The starting design was a nanobody directed at a DUF3997 domain-containing protein from an unclassified Cellvibrio. All structures and effects on binding described here came from a predictive model, and none was measured at the bench.

Target sequence, possibly one domain of the protein: MKRVLLLFFAFFLSGCDSGTEWRDGKYEVIWIDTPGLSLNLNVGDGASVERVPPNVVAVGGNSHYIVVKQSNIKSKEIAYFYLEKEKDNIYKNANEIMKGPLSEAKFIELSRRLGLPKFTKEFHY

Starting nanobody: QVQLVESGGGLVQAGGSLRLSCAASGSVSNIKMMGWYRQAPGKQRELVAAITSSGNTIYADSVKGRFTLSRDNAKNTVYLQMNSLKPEDTAVYYCNVQLRRLYWGQGTQVTVSS

Predicted starting complex, target first:
């Protein structure tokens, strides 16, 4: 088999590993659709609801917060998001909970003030 | 490989009721969750109600007590009974089925007139 064909199959196969690439409690970075990873909240029975749509490129968490770096699928612009774990639950929609999209400058300011976690996992597309 | 058939939308006066149904067929042996989202013009799609494979139900705060989700497991079908409808419930309602991927219905319009 040619190396090019193996690379294409390996790319798709690497994205099918249970769909979970990172986890912090009920929060998961998962591959649900063919392109791109999203941040989701696990609602039980292996089901989840979306918090940050694709393409998630970095994530981190601590006891109080989740932070997300996202590359917009269309524009490729980088945006930052965070959430407070205590304020989130399965009965809320993402627009009630997620803070963002934020510029990098605004995210750095908020990170210092709130004690937001560092990004500890990166994803490459 | 998954087909969703939605029905039950329409126009209703405030205070009225509608019942939505969504039947899933095809490669549906491991459904994790079935439910309904809605999207009003200019707004983001939002979860309305969902039921997991073990029978746990989720309702958005805005519909709790007015909407009831039920499931017929033998037919892989969910029903949304919508009572005490308000103009703010006006939206396109989308069936959503979660397996390893998300599957969406084509949407059914619900319009609640005052």
């Amino acid at each position: 088999m040619k190396r090019v064909l193996l690379l294409f199959f390996a790319f798709f196969l690497s994205g099918c590993d249970s769909g979970t690439e990172w986890r912090d409690g009920k929060y998961e970075v998962i591959w649900i659709d063919t392109p791109g990873l999203s941040l989701n909240l696990n609602v039980g029975d292996g089901a989840s609801v979306e918090r940050v749509p694709p393409n998630v490129v970095a994530v981190g968490g601590n006891s109080h917060y989740i932070v997300v770096k996202q590359s917009n699928i269309k524009s490729k612009e980088i945006a930052y998001f965070y959430l407070e774990k205590e304020k989130d639950n399965i009965y809320k929609n993402a627009n009630e909970i997620m803070k963002g999209p934020l510029s990098e400058a605004k995210f750095i300011e908020l990170s210092r003030r709130l004690g937001l976690p560092k990004f500890t996992k990166e994803f490459h597309y | 490989q998954v087909q969703l058939v939605e029905s039950g939308g329409g126009l209703v006066q405030a205070g009225g009721s509608l019942r939505l149904s969504c039947a899933a067929s095809g490669s549906v042996s491991n459904i994790k969750m079935m439910g309904w989202y809605r999207q009003a013009p200019g707004k983001q799609r939002e979860l309305v109600a969902a039921i997991t494979s073990s029978g746990n139900t989720i309702y958005a705060d805005s519909v709790k007590g007015r909407f009831t989700l039920s499931r017929d497991n033998a037919k892989n079908t969910v029903y949304l009974q919508m009572n005490s409808l308000k103009p703010e419930d006006t939206a396109v309602y989308y069936c959503n089925v979660q397996l390893r991927r998300l599957y969406w219905g084509q949407g059914t319009q619900v319009t609640v007139s005052s």

Residues are numbered sequentially along each chain, not by an antibody scheme. The nanobody met the target with all three CDR loops and part of its framework. In CDR1, K32 lay against target G46 and A47, and M33 against A47. In CDR2, T52 and S54 hydrogen-bonded to target D45, while I58 rested on target V43, I90 and Y91. In CDR3, Q98 and R100 bonded to the target backbone at S48 and C16, respectively, and L102 touched target I32. Framework residues E46 and L47 met target N93, and D61 formed a salt bridge with target K92.

Each variant carried one replacement in the nanobody and was compared with the parent, meaning the best design up to that point.

## Variant 1: K32F

With K32F in CDR1, predicted binding was much weaker. The lysine had lain against target G46 and A47, next to the acidic D45. The phenylalanine variant could not be placed with confidence, so its contacts are unknown. A rigid, uncharged ring may be a poor substitute for a flexible, positive chain beside this loop.

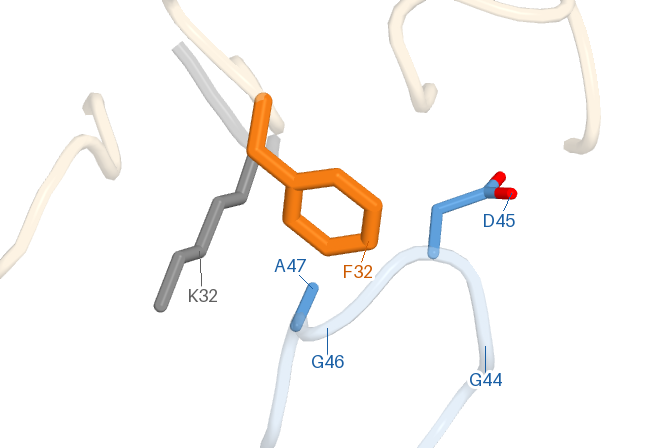
K32F laid onto the parent's pose near target G44, D45, G46 and A47, with the old side chain gray, the new one orange and target residues blue. The close-ups each come from a single predicted structure, whose polar contacts are dashed; a bond that most other predictions lack is treated as absent in the text.

## Variant 2: L102A

The CDR3 replacement L102A was predicted to be tolerated, with little change either way. Alanine still touched target I32, suggesting that leucine's extra carbons had contributed little. Elsewhere, framework Y37 gained contact with target E50, while backbone hydrogen bonds from L47 to target N93 and from S54 to target D45 disappeared. The parent was kept.

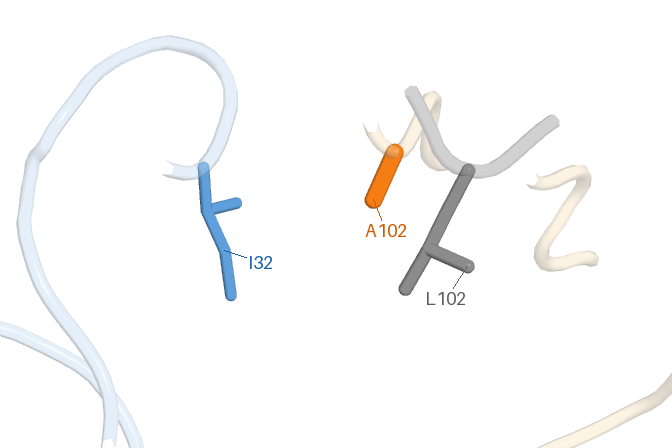
L102A beside target I32.

## Variant 3: R101K

R101K, also in CDR3, was expected to leave affinity about where it was. Arginine had only grazed target W31 and I32, and lysine grazed I32. Both side chains are long and positive, which probably made them interchangeable in so loose a contact. Arginine stayed.

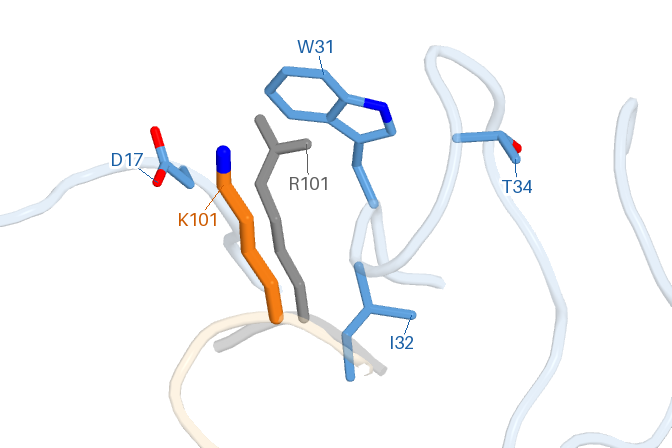
R101K with target D17, W31, I32 and T34.

## Variant 4: I58R

The I58R variant was predicted to bind far more weakly. This CDR2 isoleucine had sat on a largely hydrophobic patch formed by target V43, I90 and Y91, and with arginine no reliable pose emerged. Pressing a charge against that patch, close to the positive target K92, was plausibly costly.

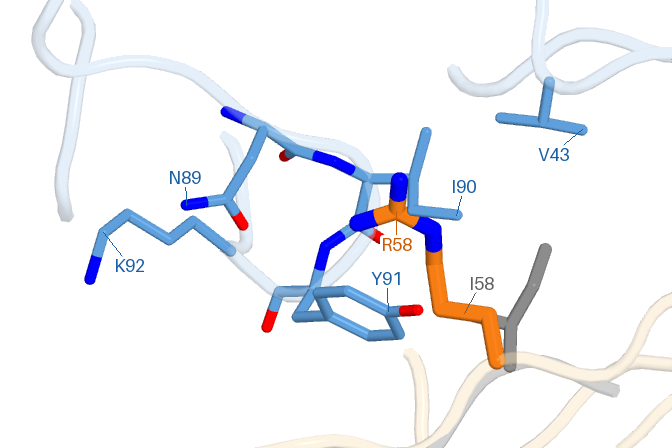
I58R laid onto the parent's pose, with target V43, N89, I90, Y91 and K92.

## Variant 5: R101E

R101E was predicted to be harmful. Arginine's light contact with target W31 and I32 gave way to a complex too uncertain to interpret. Since lysine had been tolerated, charge reversal is a reasonable suspect: glutamate would bring a negative charge near target D33.

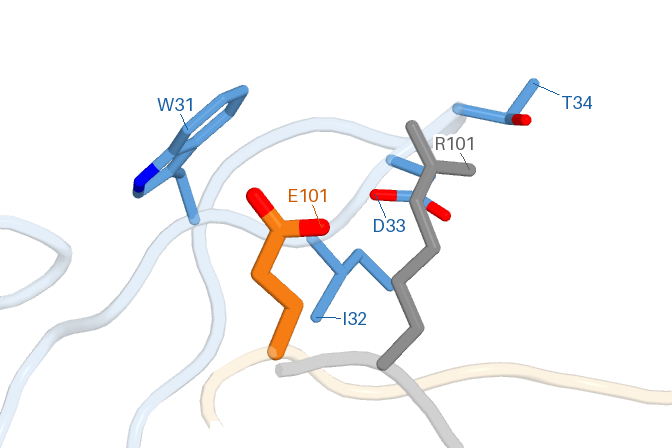
R101E with target W31, I32, D33 and T34.

## Variant 6: S54Y

In CDR2, S54Y was expected to reduce affinity sharply. Serine had hydrogen-bonded to target D45 through both its backbone and its side chain, whereas the tyrosine variant found no dependable placement. Tyrosine also has a hydroxyl, but holds it at the end of a large ring, probably too far out to reproduce serine's close fit.

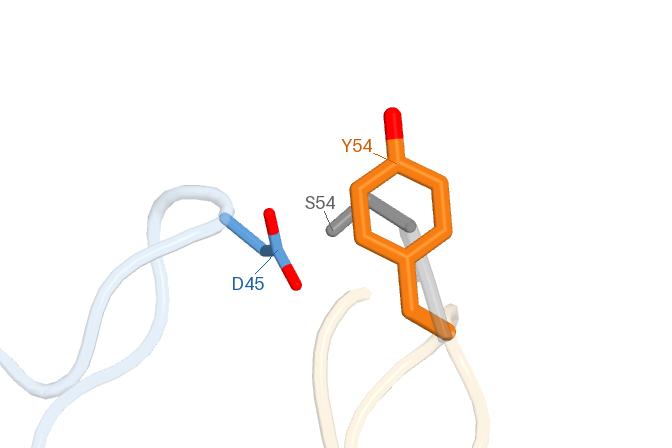
S54Y next to target D45.

## Variant 7: L102M

L102M was predicted to bind more tightly and became the new parent. Leucine had touched only target I32. Methionine lay against I30, I32 and S48, and its backbone paired through hydrogen bonds with that of target W31 and D33. An unbranched, flexible side chain may have let CDR3 settle closer to this stretch.

The whole pose also shifted, so the gain need not have been purely local. Framework Y37 packed against target E50 and bonded to its backbone, and R45 formed a salt bridge with the same glutamate. Meanwhile, I58 left target I90 and Y91, and S54 lost its backbone bond to target D45.

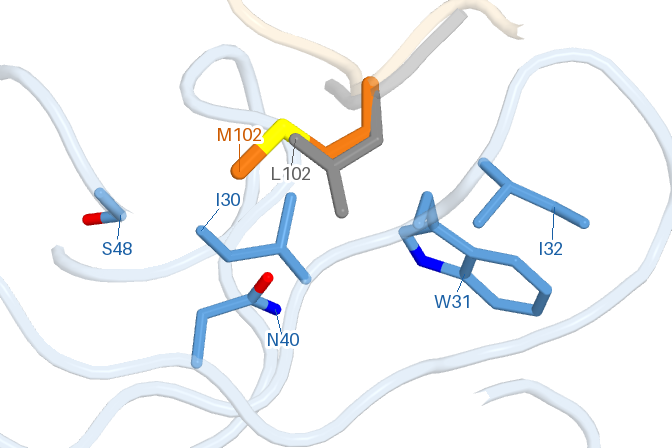
L102M with the earlier binder laid onto the new pose, showing target I30, W31, I32, N40 and S48.

## Variant 8: T57I

T57I in CDR2 was predicted to be severely damaging. Neither threonine nor isoleucine made steady contact with the target, so direct contacts do not explain the result. Elsewhere, I58 regained target I90 and Y91, but T52 left target A47, and hydrogen bonds from N56 to target D45 and from L47 to target N93 were lost. The replacement may have disturbed how the loop sat.

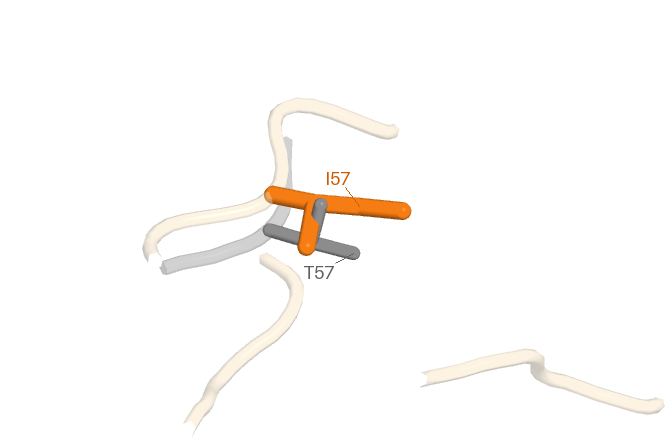
T57I, with no target residue close enough to be drawn.

## Variant 9: M102H

Predicted binding was stronger with M102H, which was carried forward. Histidine preserved the packing on target I30 and the backbone pairing with W31 and D33. It no longer packed on I32, and its contact with S48 became a hydrogen bond. A compact ring with polar nitrogens seems well suited to a site that offers a hydrophobic side chain and a hydroxyl together.

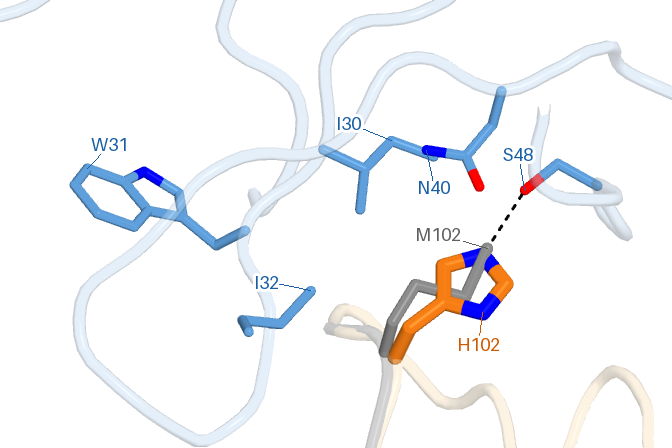
M102H with target I30, W31, I32, N40 and S48.

## Variant 10: H102Y

H102Y was expected to reduce affinity greatly. Tyrosine packed on target I30 and I32 and still hydrogen-bonded to S48, but the backbone pairing with W31 and D33 was gone. R101 also left target W31, and Q98 lost its bond to target G46. New framework contacts with target P53 and Q70 apparently did not compensate. The larger ring probably pushed CDR3 out of alignment.

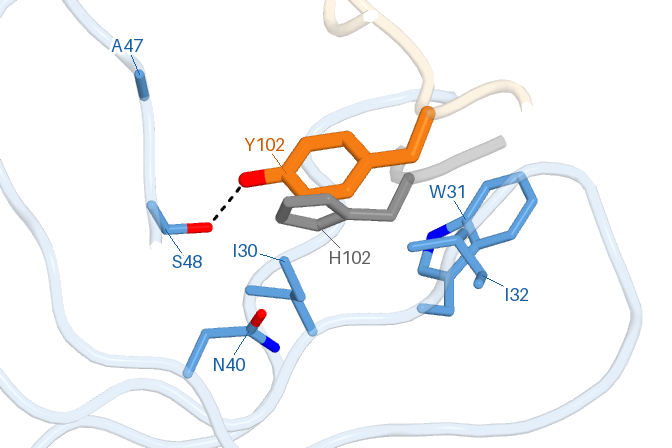
H102Y with target I30, W31, I32, N40, A47 and S48.

## Variant 11: I58F

The I58F replacement was predicted to be harmless but brought no clear gain, so isoleucine remained. In this parent it touched only target V43, while phenylalanine also reached I90 and Y91. Elsewhere, M33 lost contact with target S48. Together with the earlier arginine result, this suggests that hydrophobic character mattered more here than the area covered.

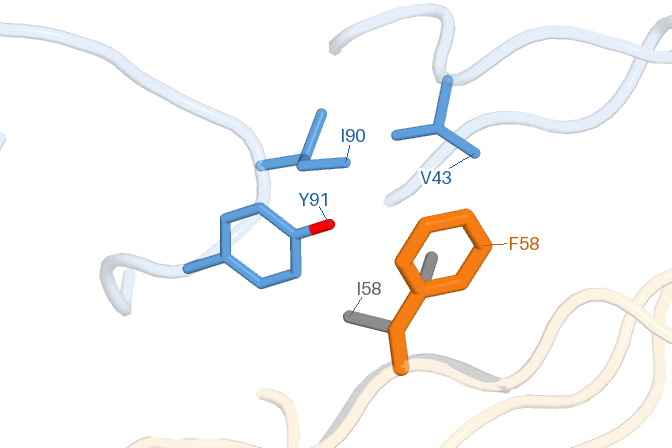
I58F with target V43, I90 and Y91.

## Variant 12: Y103N

Predicted binding fell steeply with Y103N in CDR3. Asparagine touched target D33, as tyrosine had, but the neighboring H102 lost its backbone bond to target W31 while gaining bonds to N40 and the S48 backbone. The aromatic ring may have helped hold the loop in position for pairing, a role the small amide could not fill.

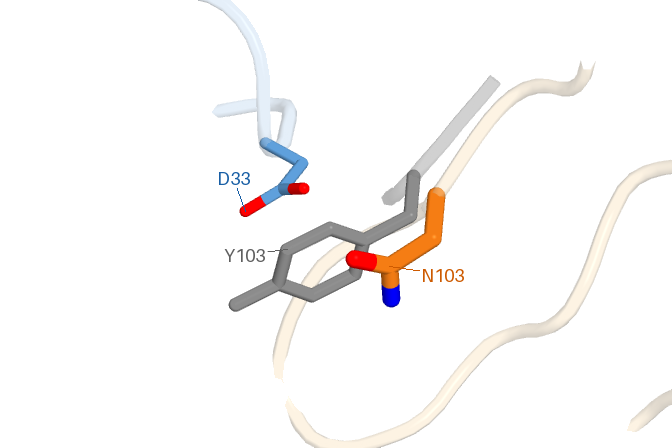
Y103N beside target D33.

## Variant 13: R101L

The R101L variant was predicted to bind more weakly. In this parent, arginine was more engaged than at the start, packing on target W31 and I32 and hydrogen-bonding to the I32 backbone. Leucine kept only the W31 contact. Its side chain cannot donate a hydrogen bond, and the results with lysine, glutamate and leucine together point to a preference for a long, positive residue.

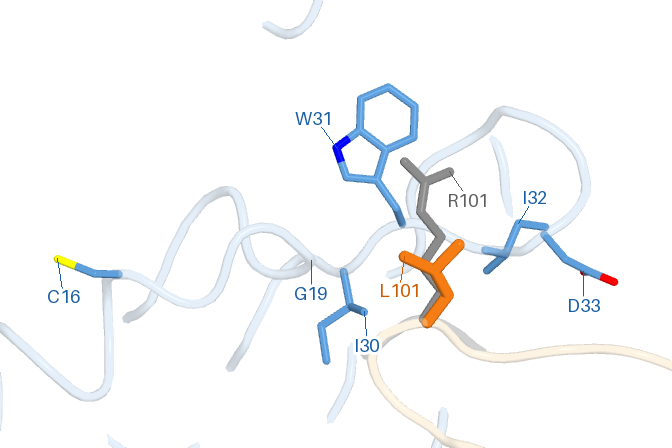
R101L with target C16, G19, I30, W31, I32 and D33.

## Variant 14: S53R

S53R in CDR2 left predicted binding essentially unchanged and was not adopted. Serine and arginine each merely brushed target D45, and no salt bridge formed. Placing a positive residue near an acidic one does not ensure that they pair, and this side chain may have remained mostly in solvent.

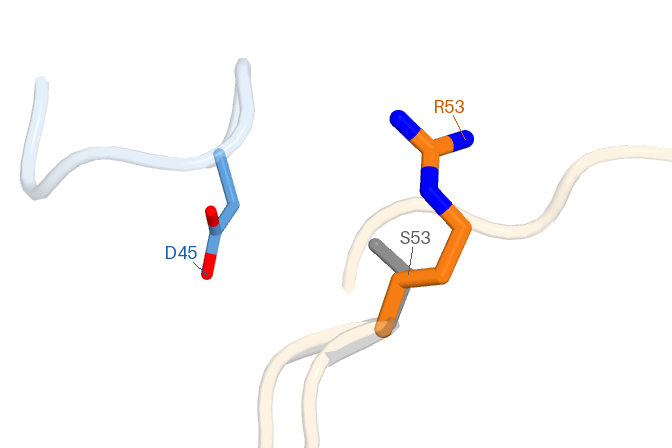
S53R near target D45.

## Variant 15: Q98D

In CDR3, Q98D was predicted to be very harmful. Glutamine had packed on target A47 and hydrogen-bonded to the G46 and S48 backbone as well as the S48 side chain. Aspartate retained only the S48 backbone bond, and T52 also lost its bond to target D45. Being shorter and unable to donate side-chain hydrogen bonds, aspartate probably could not span the same partners.

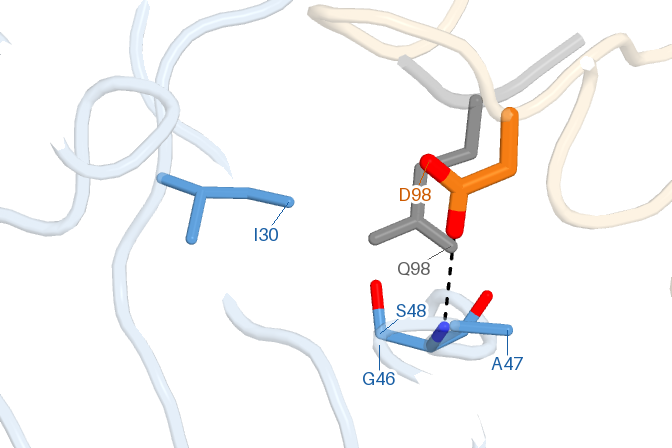
Q98D with target I30, G46, A47 and S48.

## Variant 16: N56L

N56L in CDR2 was expected to enhance affinity, and this variant became the parent. Asparagine had been in marginal contact with target D45, while leucine made an equally faint contact with V43. A nonpolar side chain may suit the edge of that hydrophobic patch, but such slight contacts do not establish the cause.

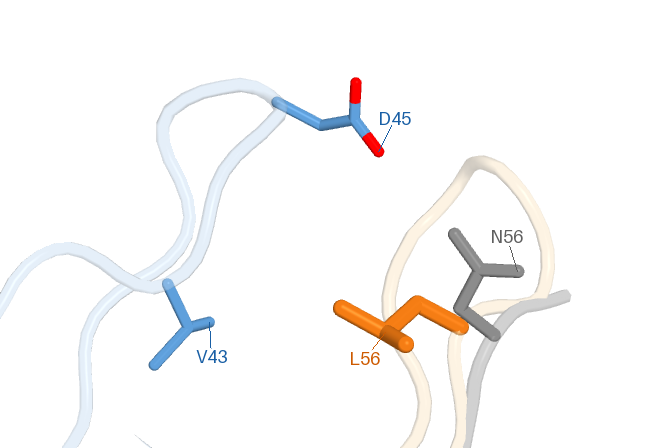
N56L with target V43 and D45.

## Variant 17: K32E

With K32E, the nanobody was predicted to bind much more weakly. Glutamate still touched target G46, as lysine had, but CDR3 loosened: R101 left target I32, and H102 lost both its packing on target I30 and its backbone bond to W31. Repulsion from the nearby target D45 may have unsettled the wider interface.

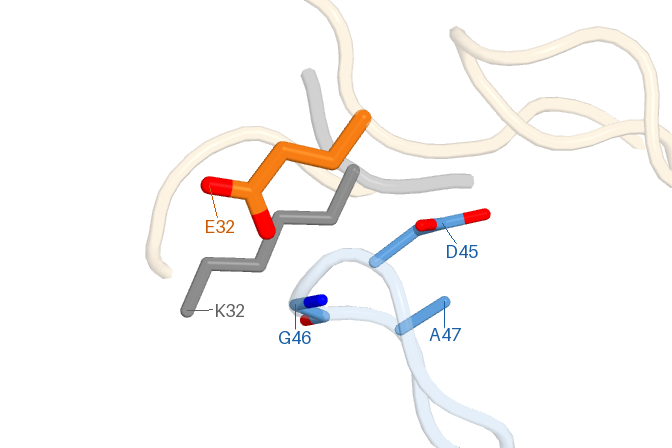
K32E with target D45, G46 and A47.

## Variant 18: K32R

K32R was predicted to be tolerated, performing about as well as the parent, which was retained. Arginine kept lysine's contact with target G46, added a hydrogen bond to its backbone and reached A47, all without clear benefit. Given the losses with phenylalanine and glutamate, a flexible, positive side chain appears to be the shared requirement.

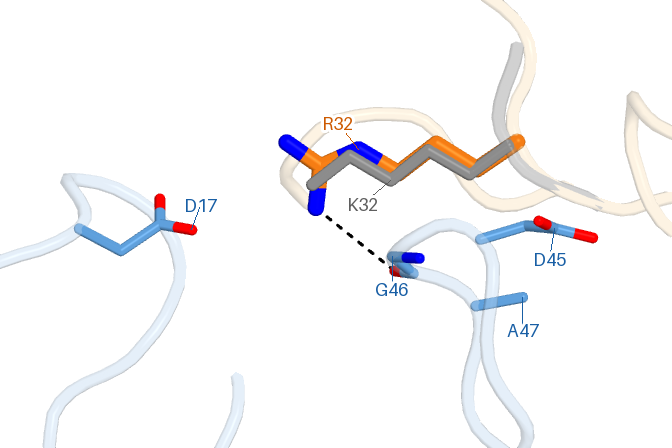
K32R with target D17, D45, G46 and A47.

## The final design

The best design overall was variant 16, carrying N56L+L102H, with the histidine reached by way of methionine. It was predicted to bind far more tightly than the starting nanobody, and its interface was modelled with confidence.

Final nanobody: QVQLVESGGGLVQAGGSLRLSCAASGSVSNIKMMGWYRQAPGKQRELVAAITSSGLTIYADSVKGRFTLSRDNAKNTVYLQMNSLKPEDTAVYYCNVQLRRHYWGQGTQVTVSS

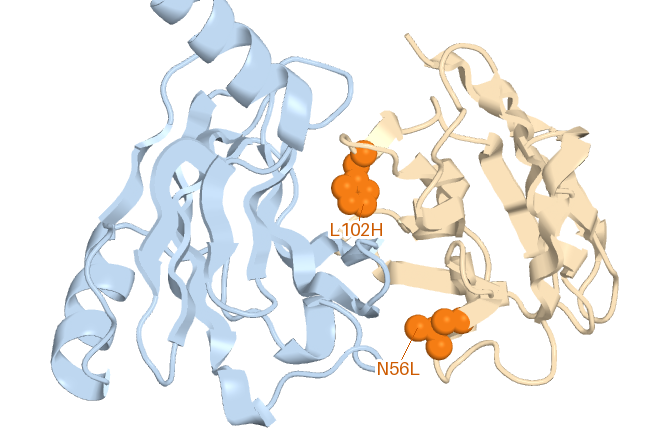
The final complex, with the target pale blue, the nanobody pale orange and side chains that differ from the start shown as orange spheres.

## What this target wants

The predictions favor a CDR3 that pairs its backbone with target W31 and D33. At nanobody position 102, histidine served best, combining that pairing with packing on target I30 and a bond to S48. Around it, they favor a long, positive residue at 101, an aromatic at 103 and glutamine at 98 to bond with target G46 and S48.

Near target D45 and G46, the preference is for lysine or arginine at nanobody position 32 and a small hydrogen-bonding residue at 54. Toward target V43, hydrophobic side chains suit 56 and 58. Framework Y37, R45 and W104 also engage target E50 in the final model, although none was varied.

The predictions argue against acidic residues at 32, 98 and 101, large rings at 32, 54 and 102, and arginine at 58. Replacing T57 also calls for caution, since isoleucine there was predicted to be very costly without steadily touching the target.